The target is a DUF1876 domain-containing protein from Catellatospora.

Target sequence: MANRTRWIIELDIEEDSEERSTYAVARLRRDGAVLEATGTAHRHPRDLDLARVGDDLAAARALVELASALQTDAGQVLEKFGANPPPQP

Starting nanobody (VHH), numbered sequentially like the target: QVQLQESGGGLVQPGGSLRLSCAASGRIPSSSFMSWFRQAPGKEREFVATASVSRNIKFYADSVQGRFTVSRDNAKNTVYLQMNSLKPEDTAVYYCAITRGLGGDDTVDYWGQGTQVTVSS

Co-folded model of the target and the binder:
Amino acid sequence: MANRTRWIIELDIEEDSEERSTYAVARLRRDGAVLEATGTAHRHPRDLDLARVGDDLAAARALVELASALQTDAGQVLEKFGANPPPQP
Amino acid sequence: QVQLQESGGGLVQPGGSLRLSCAASGRIPSSSFMSWFRQAPGKEREFVATASVSRNIKFYADSVQGRFTVSRDNAKNTVYLQMNSLKPEDTAVYYCAITRGLGGDDTVDYWGQGTQVTVSS
């Protein structure tokens, strides 16, 4: 039977129409801790006023930051094991 | 070389709040994290929270998520830990650290001296 791990990423999106800004927080609960990354989208006054565009951009930016954090963590673990393992006979 | 100076510890009642500060002197690599650890008497030091120096990334232990907030002031090279809804089990010496990753003692490049937080009636 294959070994499986399931992660759930929660996105919380908040729109501030007065500041023309959308904020997204991505949260990943892993190993007794919570990894949190944020992204923002700022609408220029001349831009389309569609909530979905701000939501998509803010969420995407939060997810990019979360991916970066996972890459950083993976790189740090690999650095701990910097010596190559011996070849198998 | 980096030196870290914590402040803001003290005695507070359960349900109260404190804000810890940690100012770093010296140059911190942009790939680093400014982190908080704590150690209660008779226990091992444990991770609390961290913030990336350069990116919008934070990491919280489950025991403090929702109650504690880590933040940074880039102009002052300072990390803060806002501690709300404090409980007696939050009593510990809190240490600031410069770390290479998202937690764990083995990622620490520099430790601060620690500041005491006591939550008691």

All structures and outcomes here are computed rather than measured, with each verdict on binding drawn from how the interface rates in a predicted complex.

## Step 1: I57R

I57R, in the binder's CDR2, comes out far behind the starting sequence in the prediction. The isoleucine rests against E65 and A69 on the target's helix, while with arginine the complex cannot be modelled reliably. Despite the nearby glutamate, a long, charged side chain is probably hard to accommodate against the small, nonpolar A69.

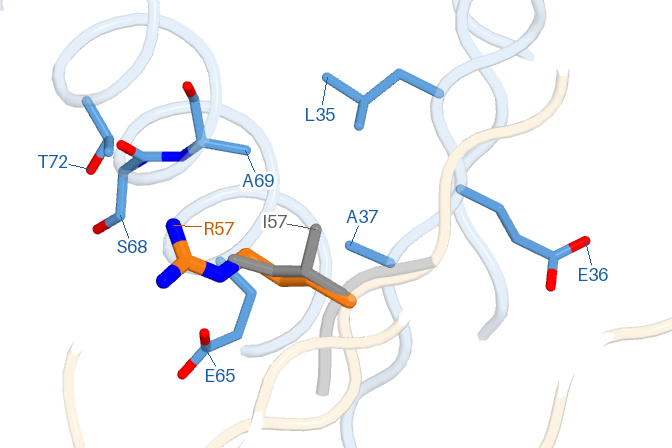
I57R near target L35, E65 and A69, with the old side chain in gray, the new one in orange and the target's residues in blue. Each close-up shows one of several predicted models, with close polar atoms joined by dashes; only those that persist from model to model count as bonds in the text.

## Step 2: N56R

With N56R in CDR2, predicted binding is essentially unchanged. The asparagine lies against T38 on the target's strand and shares a backbone hydrogen bond with it. Arginine keeps both features, adds hydrogen bonding to the T38 backbone and forms a salt bridge with target E65. The binder's R55 already pairs with that glutamate, so more positive charge may add little. The swap is not kept.

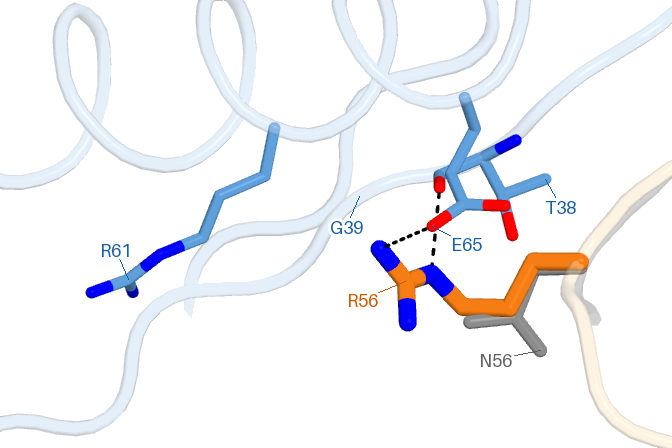
N56R with target T38, R61 and E65.

## Step 3: I57A

I57A ties with the parent sequence in the prediction. Alanine gives up the isoleucine's packing against target E65 and A69, only grazing L35, E36, A37 and A69. Next door, the binder's N56 rearranges its hydrogen bonds to T38 and settles against E65, which may compensate. Bulk at 57 appears dispensable in this setting, but with nothing gained the isoleucine stays.

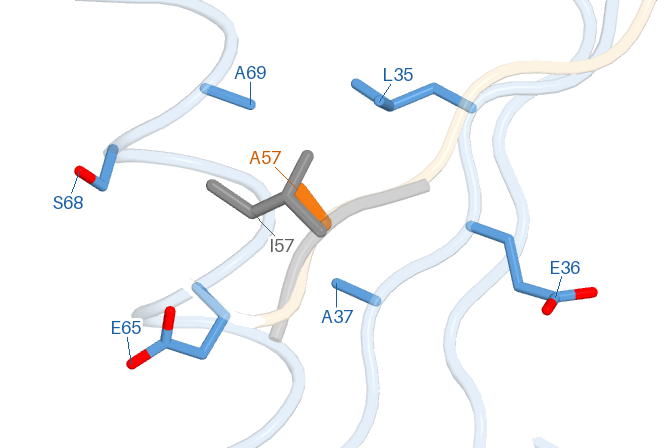
I57A beside target L35, E36, A37 and A69.

## Step 4: V53L

The CDR2 swap V53L makes no real difference to predicted binding. Neither valine nor leucine is in sustained contact with the target, so the extra carbon has no evident surface to cover. The parent sequence stands.

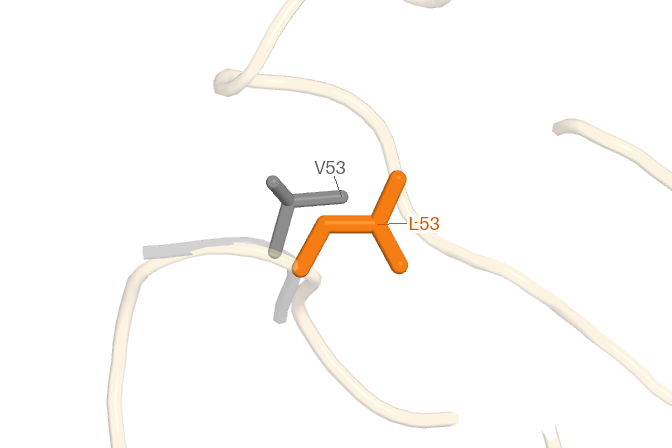
V53L, with no target residue close enough to be drawn.

## Step 5: R55N

R55N is predicted to bind worse. This CDR2 arginine lies along target E65, forms a salt bridge with it and hydrogen-bonds to S68 on the same helix. The asparagine variant yields no dependable model of the complex. Asparagine can still donate hydrogen bonds, but it is shorter and neutral, which suggests that polarity alone is not enough here.

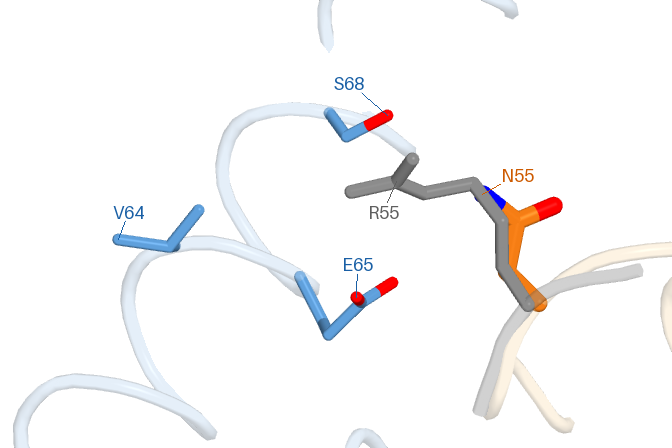
R55N near target V64, E65 and S68.

## Step 6: L102V

In CDR3, L102V falls far behind in the prediction. Leucine spans the target's strand and helix, touching L35 on one and D73 on the other. With valine, the binder's placement becomes uncertain. Both side chains are hydrophobic, so the likely problem is shape: valine is shorter, branches closer to the backbone and may not reach the same surface.

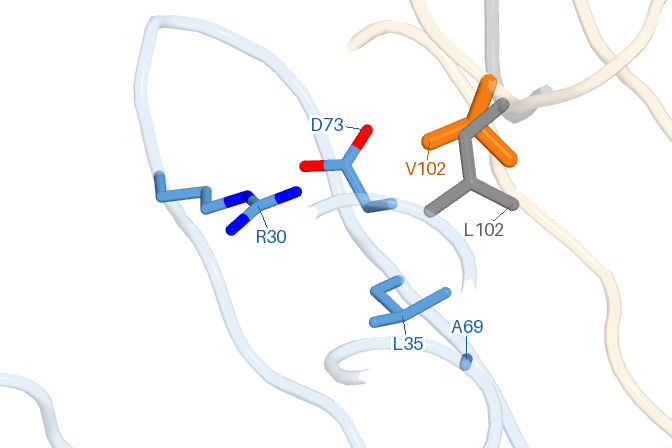
L102V with target L35, A69 and D73.

## Step 7: R55W

The prediction puts R55W far behind the parent sequence. Arginine's links to target E65 and S68 give way to a complex too uncertain to interpret. Tryptophan offers size and a hydrogen-bond donor, but it is rigid and uncharged. As with asparagine, the missing ingredient is plausibly a positive charge that can reach E65.

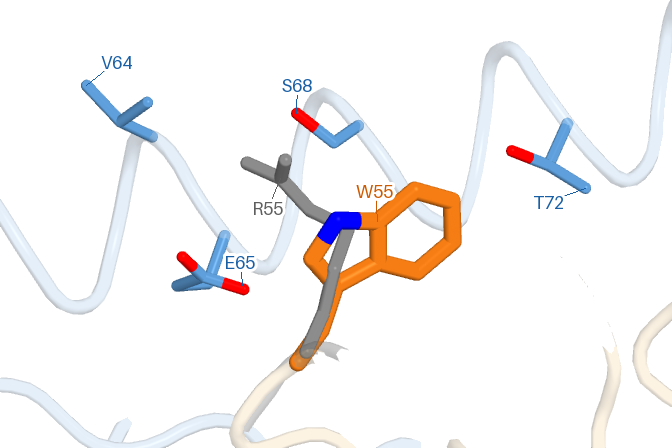
R55W beside target E65, S68 and T72.

## Step 8: N56H

N56H comes out ahead in the prediction and becomes the new parent sequence. Histidine preserves the asparagine's packing and backbone hydrogen bond with target T38. It also leans against E65 and hydrogen-bonds to it through the binder's backbone, linking the target's strand and helix. Arginine reached E65 too, without benefit, so the gain may come from how the compact ring seats the loop.

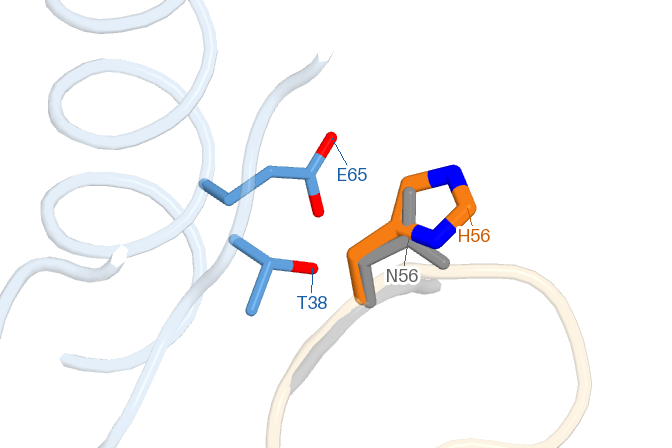
N56H with target T38 and E65.

## Step 9: I57F

Added to the N56H parent sequence, I57F is predicted to bind worse. Isoleucine contacts target E65 and A69, whereas phenylalanine lies against A37, S68 and A69 and leaves E65. A nonpolar ring is a reasonable chemical match for the alanines, so the difficulty may be where it has to sit among its present neighbours. The swap is dropped.

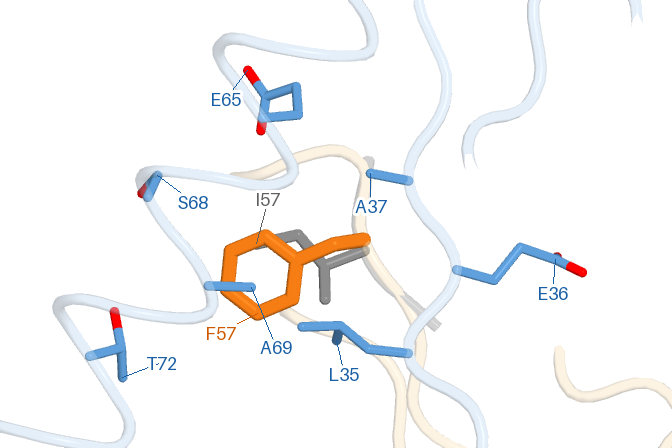
I57F among target A37, E65, S68 and A69.

## Step 10: R55L

R55L lands far behind in the prediction. Leucine makes no lasting contact with the target, forfeiting the salt bridge to E65 and the hydrogen bond to S68, and the binder's H56 loses its backbone bond to E65 as well. Binder I57 now meets target A37 and the backbone of binder R100 bonds to target Q76, but these do not make up the loss. With polar, aromatic and aliphatic replacements all trailing, arginine's charge and reach look central.

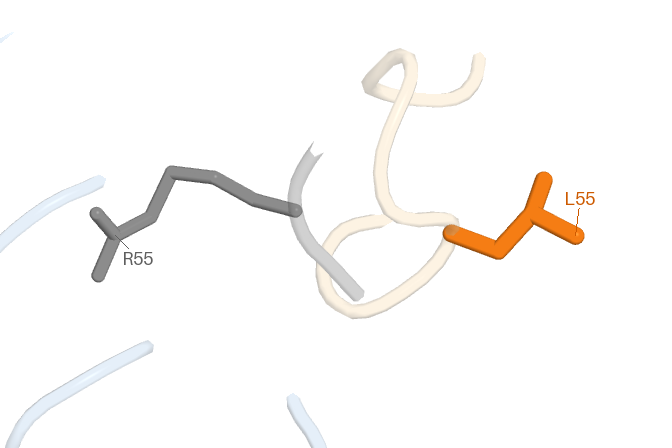
R55L, with the old binder laid onto the new pose and no target residue near enough to be drawn.

## Step 11: L102S

L102S is predicted to bind much worse. In the current parent sequence, leucine sits against A69 and D73 on the target's helix, and the serine variant cannot be placed with any confidence. Serine could in principle hydrogen-bond to an aspartate, but it covers very little surface. Together with valine, it points to a need for a hydrophobic side chain of leucine's length.

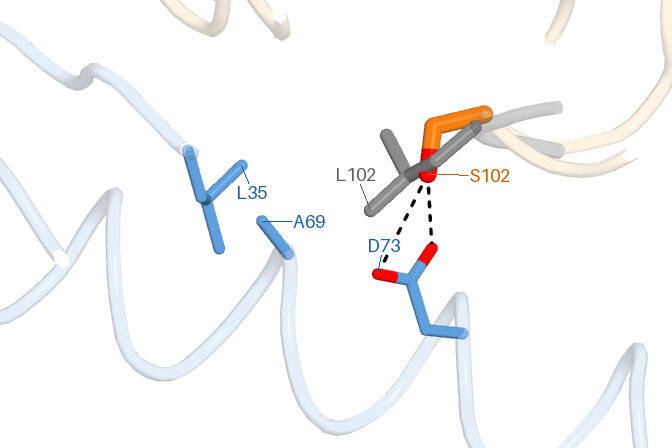
L102S near target L35, A69 and D73.

## Step 12: G101N

The CDR3 swap G101N ends up far behind in the prediction. Glycine only brushes T72 and Q76 on the target's helix, and with asparagine no trustworthy complex emerges. Such light contact need not mean spare room. Glycine may let the loop pass close to the helix, or adopt a backbone shape that other residues resist.

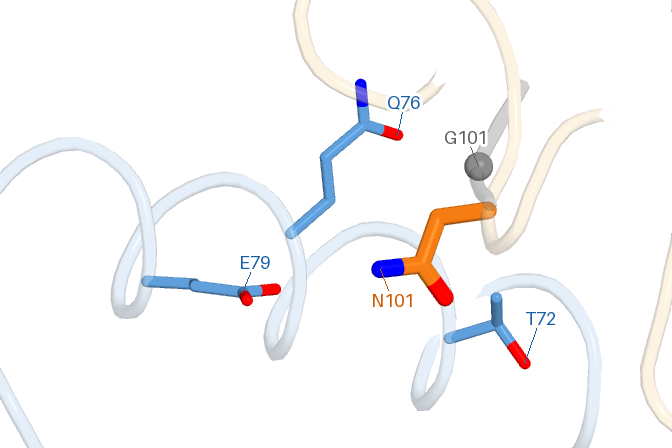
G101N with target T72, Q76 and E79.

## Step 13: F59A

F59A, in CDR2, is predicted to bind better and is carried forward alongside N56H. Phenylalanine covers target A33, V34 and L35, while alanine touches only L35. Elsewhere, binder R100 gains a hydrogen bond to target Q76, and binder D62 loses its packing against A33.

The contacts alone do not explain the gain. The binder's flanking K58 and Y60 pair with this target strand through their backbones, and removing the ring may let the chains settle together more easily.

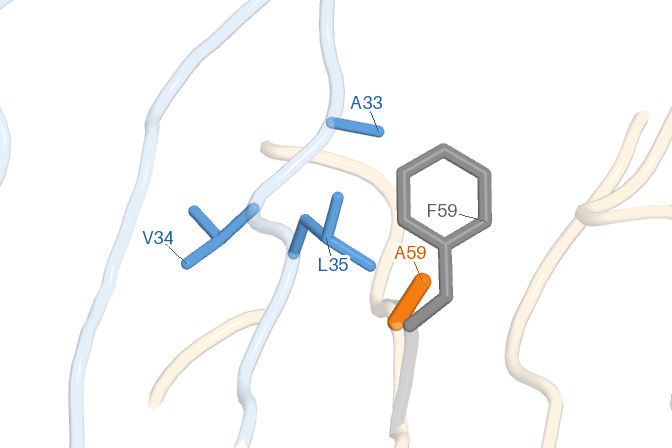
F59A against target A33, V34 and L35.

## Step 14: G101L

G101L comes out behind the new parent sequence in the prediction. Where glycine skims target T72 and Q76, leucine presses against both and against D73. Binder I57 also picks up target A37 and E65, while R100 loses its hydrogen bond to Q76. The added contact does not pay off, perhaps because a side chain at 101 pushes CDR3 out of its preferred position.

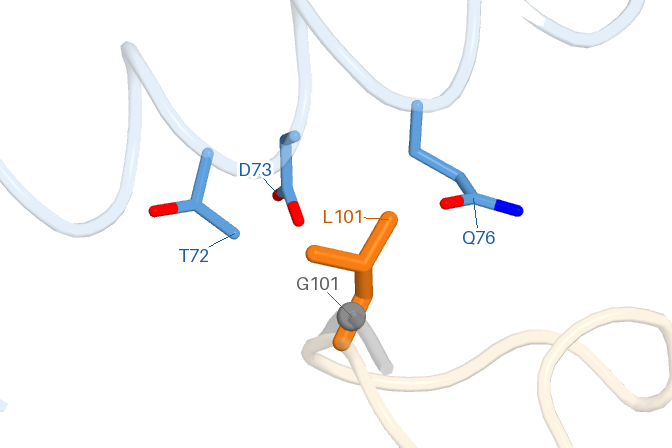
G101L beside target T72, D73 and Q76.

## Step 15: G101D

Predicted binding is worse with G101D. Aspartate replaces glycine's faint contacts with packing against target Q76, but it brings a negative charge close to target D73. Binder I57 again gains A37 and E65. Repulsion may contribute, though neutral asparagine and leucine also fell behind, so the loss of glycine's small size or flexibility is the likelier common cause.

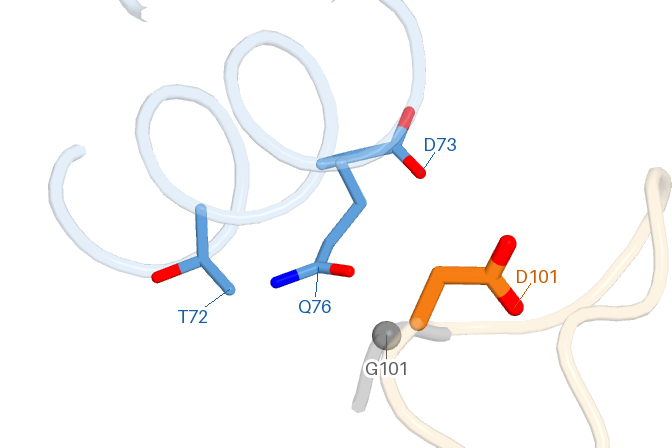
G101D with target T72, D73 and Q76.

## Step 16: I57F

On the parent sequence carrying N56H+F59A, I57F comes out ahead in the prediction and is kept. Isoleucine here contacts just target A69, whereas phenylalanine bridges A69 on the helix and L35 on the strand. Binder L102 lets go of A69 and gains a hydrogen bond from its backbone to target D73.

The same swap trailed in step 9, and the only sequence difference is F59A. The ring at 59 used to cover L35, so its removal plausibly frees that surface for a ring at 57. A rejected swap can be worth retesting once a neighbour changes.

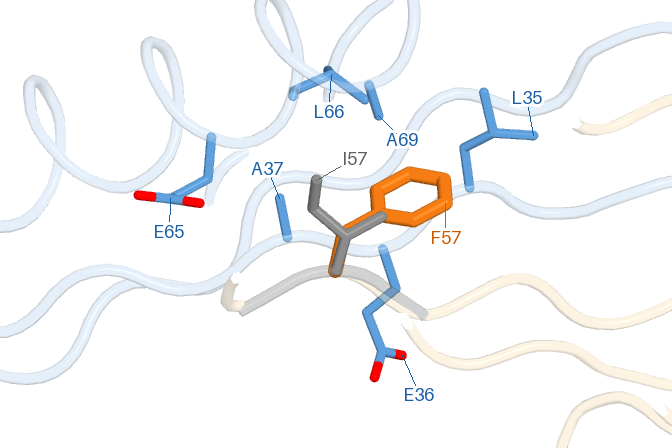
I57F with target L35, L66 and A69.

## Step 17: F57M

F57M is predicted to bind worse. Methionine retains the ring's contacts with target L35 and A69 and extends to E36, A37 and L66, but the binder's F33 in CDR1 comes away from target T72. A flexible chain may touch more of the surface while holding the binder less firmly than a rigid ring. Phenylalanine stays.

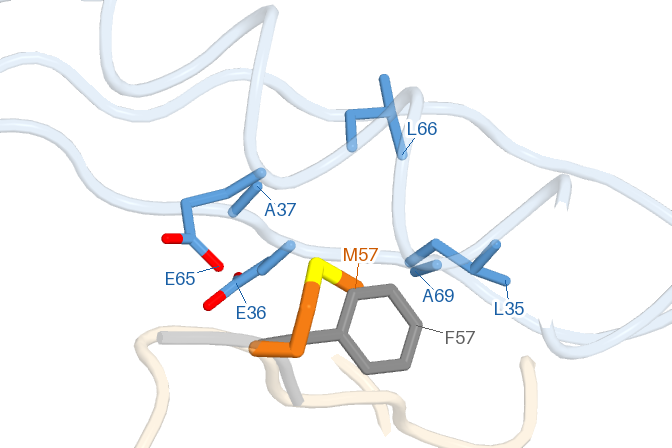
F57M among target L35, E36, A37, L66 and A69.

## Step 18: R100A

R100A, in CDR3, leaves the prediction about level. Alanine lies against target Q76 just as arginine does, suggesting that this contact needs little of the long side chain. Binder F57 gains target L66, while L102 loses L35 and D106 loses its salt bridge with target K80. These shifts may offset each other, and the swap is not adopted.

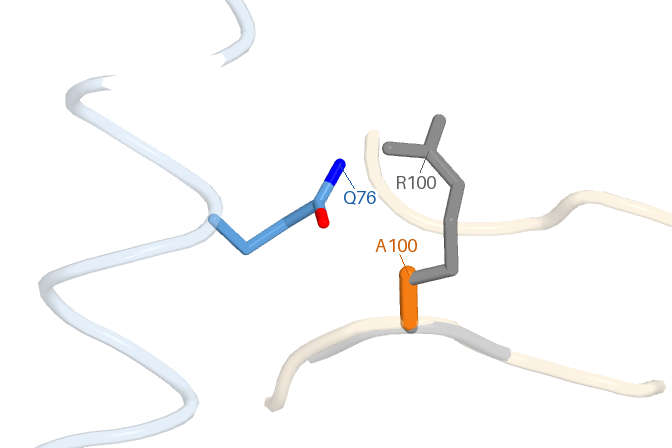
R100A beside target Q76.

## Step 19: D105E+T107S

The paired CDR3 swaps D105E+T107S come out ahead in the prediction and are both kept. Neither aspartate nor glutamate at 105 holds a contact with the target, and serine at 107 grazes target Q76 as threonine did. The visible change lies elsewhere, with binder F57 now reaching target L66. That also happened with R100A, without benefit, so the contacts leave the gain unexplained. Neither swap can be credited individually.

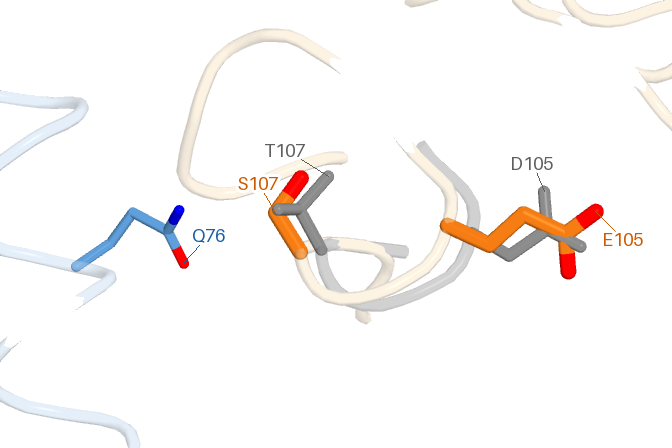
D105E+T107S, with target Q76.

## The resulting design

The best design carries N56H+I57F+F59A+D105E+T107S. It is predicted to bind far better than the starting nanobody, and its interface is modelled with confidence.

Final sequence: QVQLQESGGGLVQPGGSLRLSCAASGRIPSSSFMSWFRQAPGKEREFVATASVSRHFKAYADSVQGRFTVSRDNAKNTVYLQMNSLKPEDTAVYYCAITRGLGGEDSVDYWGQGTQVTVSS

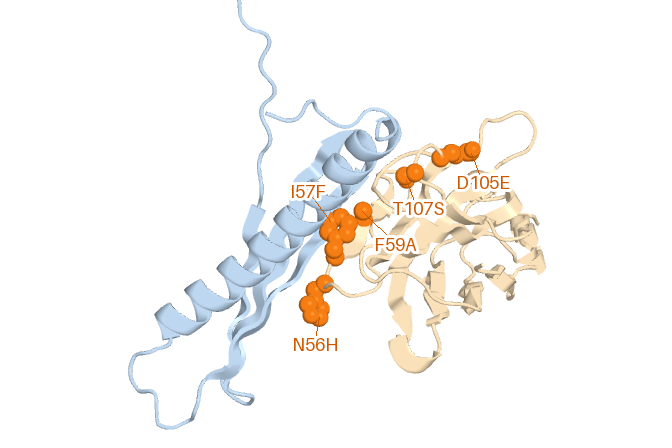
The whole final complex, with the target in pale blue, the binder in pale orange and the side chains that differ from the start as orange spheres.

## What this target wants from a binder

The predictions favor a binder that pairs with the target's strand while gripping the adjacent helix. Binder H56, K58, Y60 and D62 make backbone hydrogen bonds to target T38, E36, V34 and G32, respectively. Further support comes from salt bridges between binder D62 and target R29 and between binder D106 and target K80, and from binder F33 against target T72. Of these binder positions, only 56 was varied.

In CDR2, the predictions favor arginine at 55 for target E65 and S68, and histidine at 56 for T38 and E65. They also favor phenylalanine at 57, against target L35, L66 and A69, provided that 59 is trimmed to alanine. In CDR3, they favor glycine at 101 and leucine at 102, the latter reaching target L35 and D73. Glutamate at 105 and serine at 107 are supported only as a pair, while binder positions 53 and 100 tolerate the swaps tried.

The predictions argue against neutral replacements at binder position 55, arginine at 57, phenylalanine at both 57 and 59, any side chain tried at 101, and shorter residues at 102. More contact is not enough by itself: the favored side chains appear to be those that fit both the target and their own neighbours.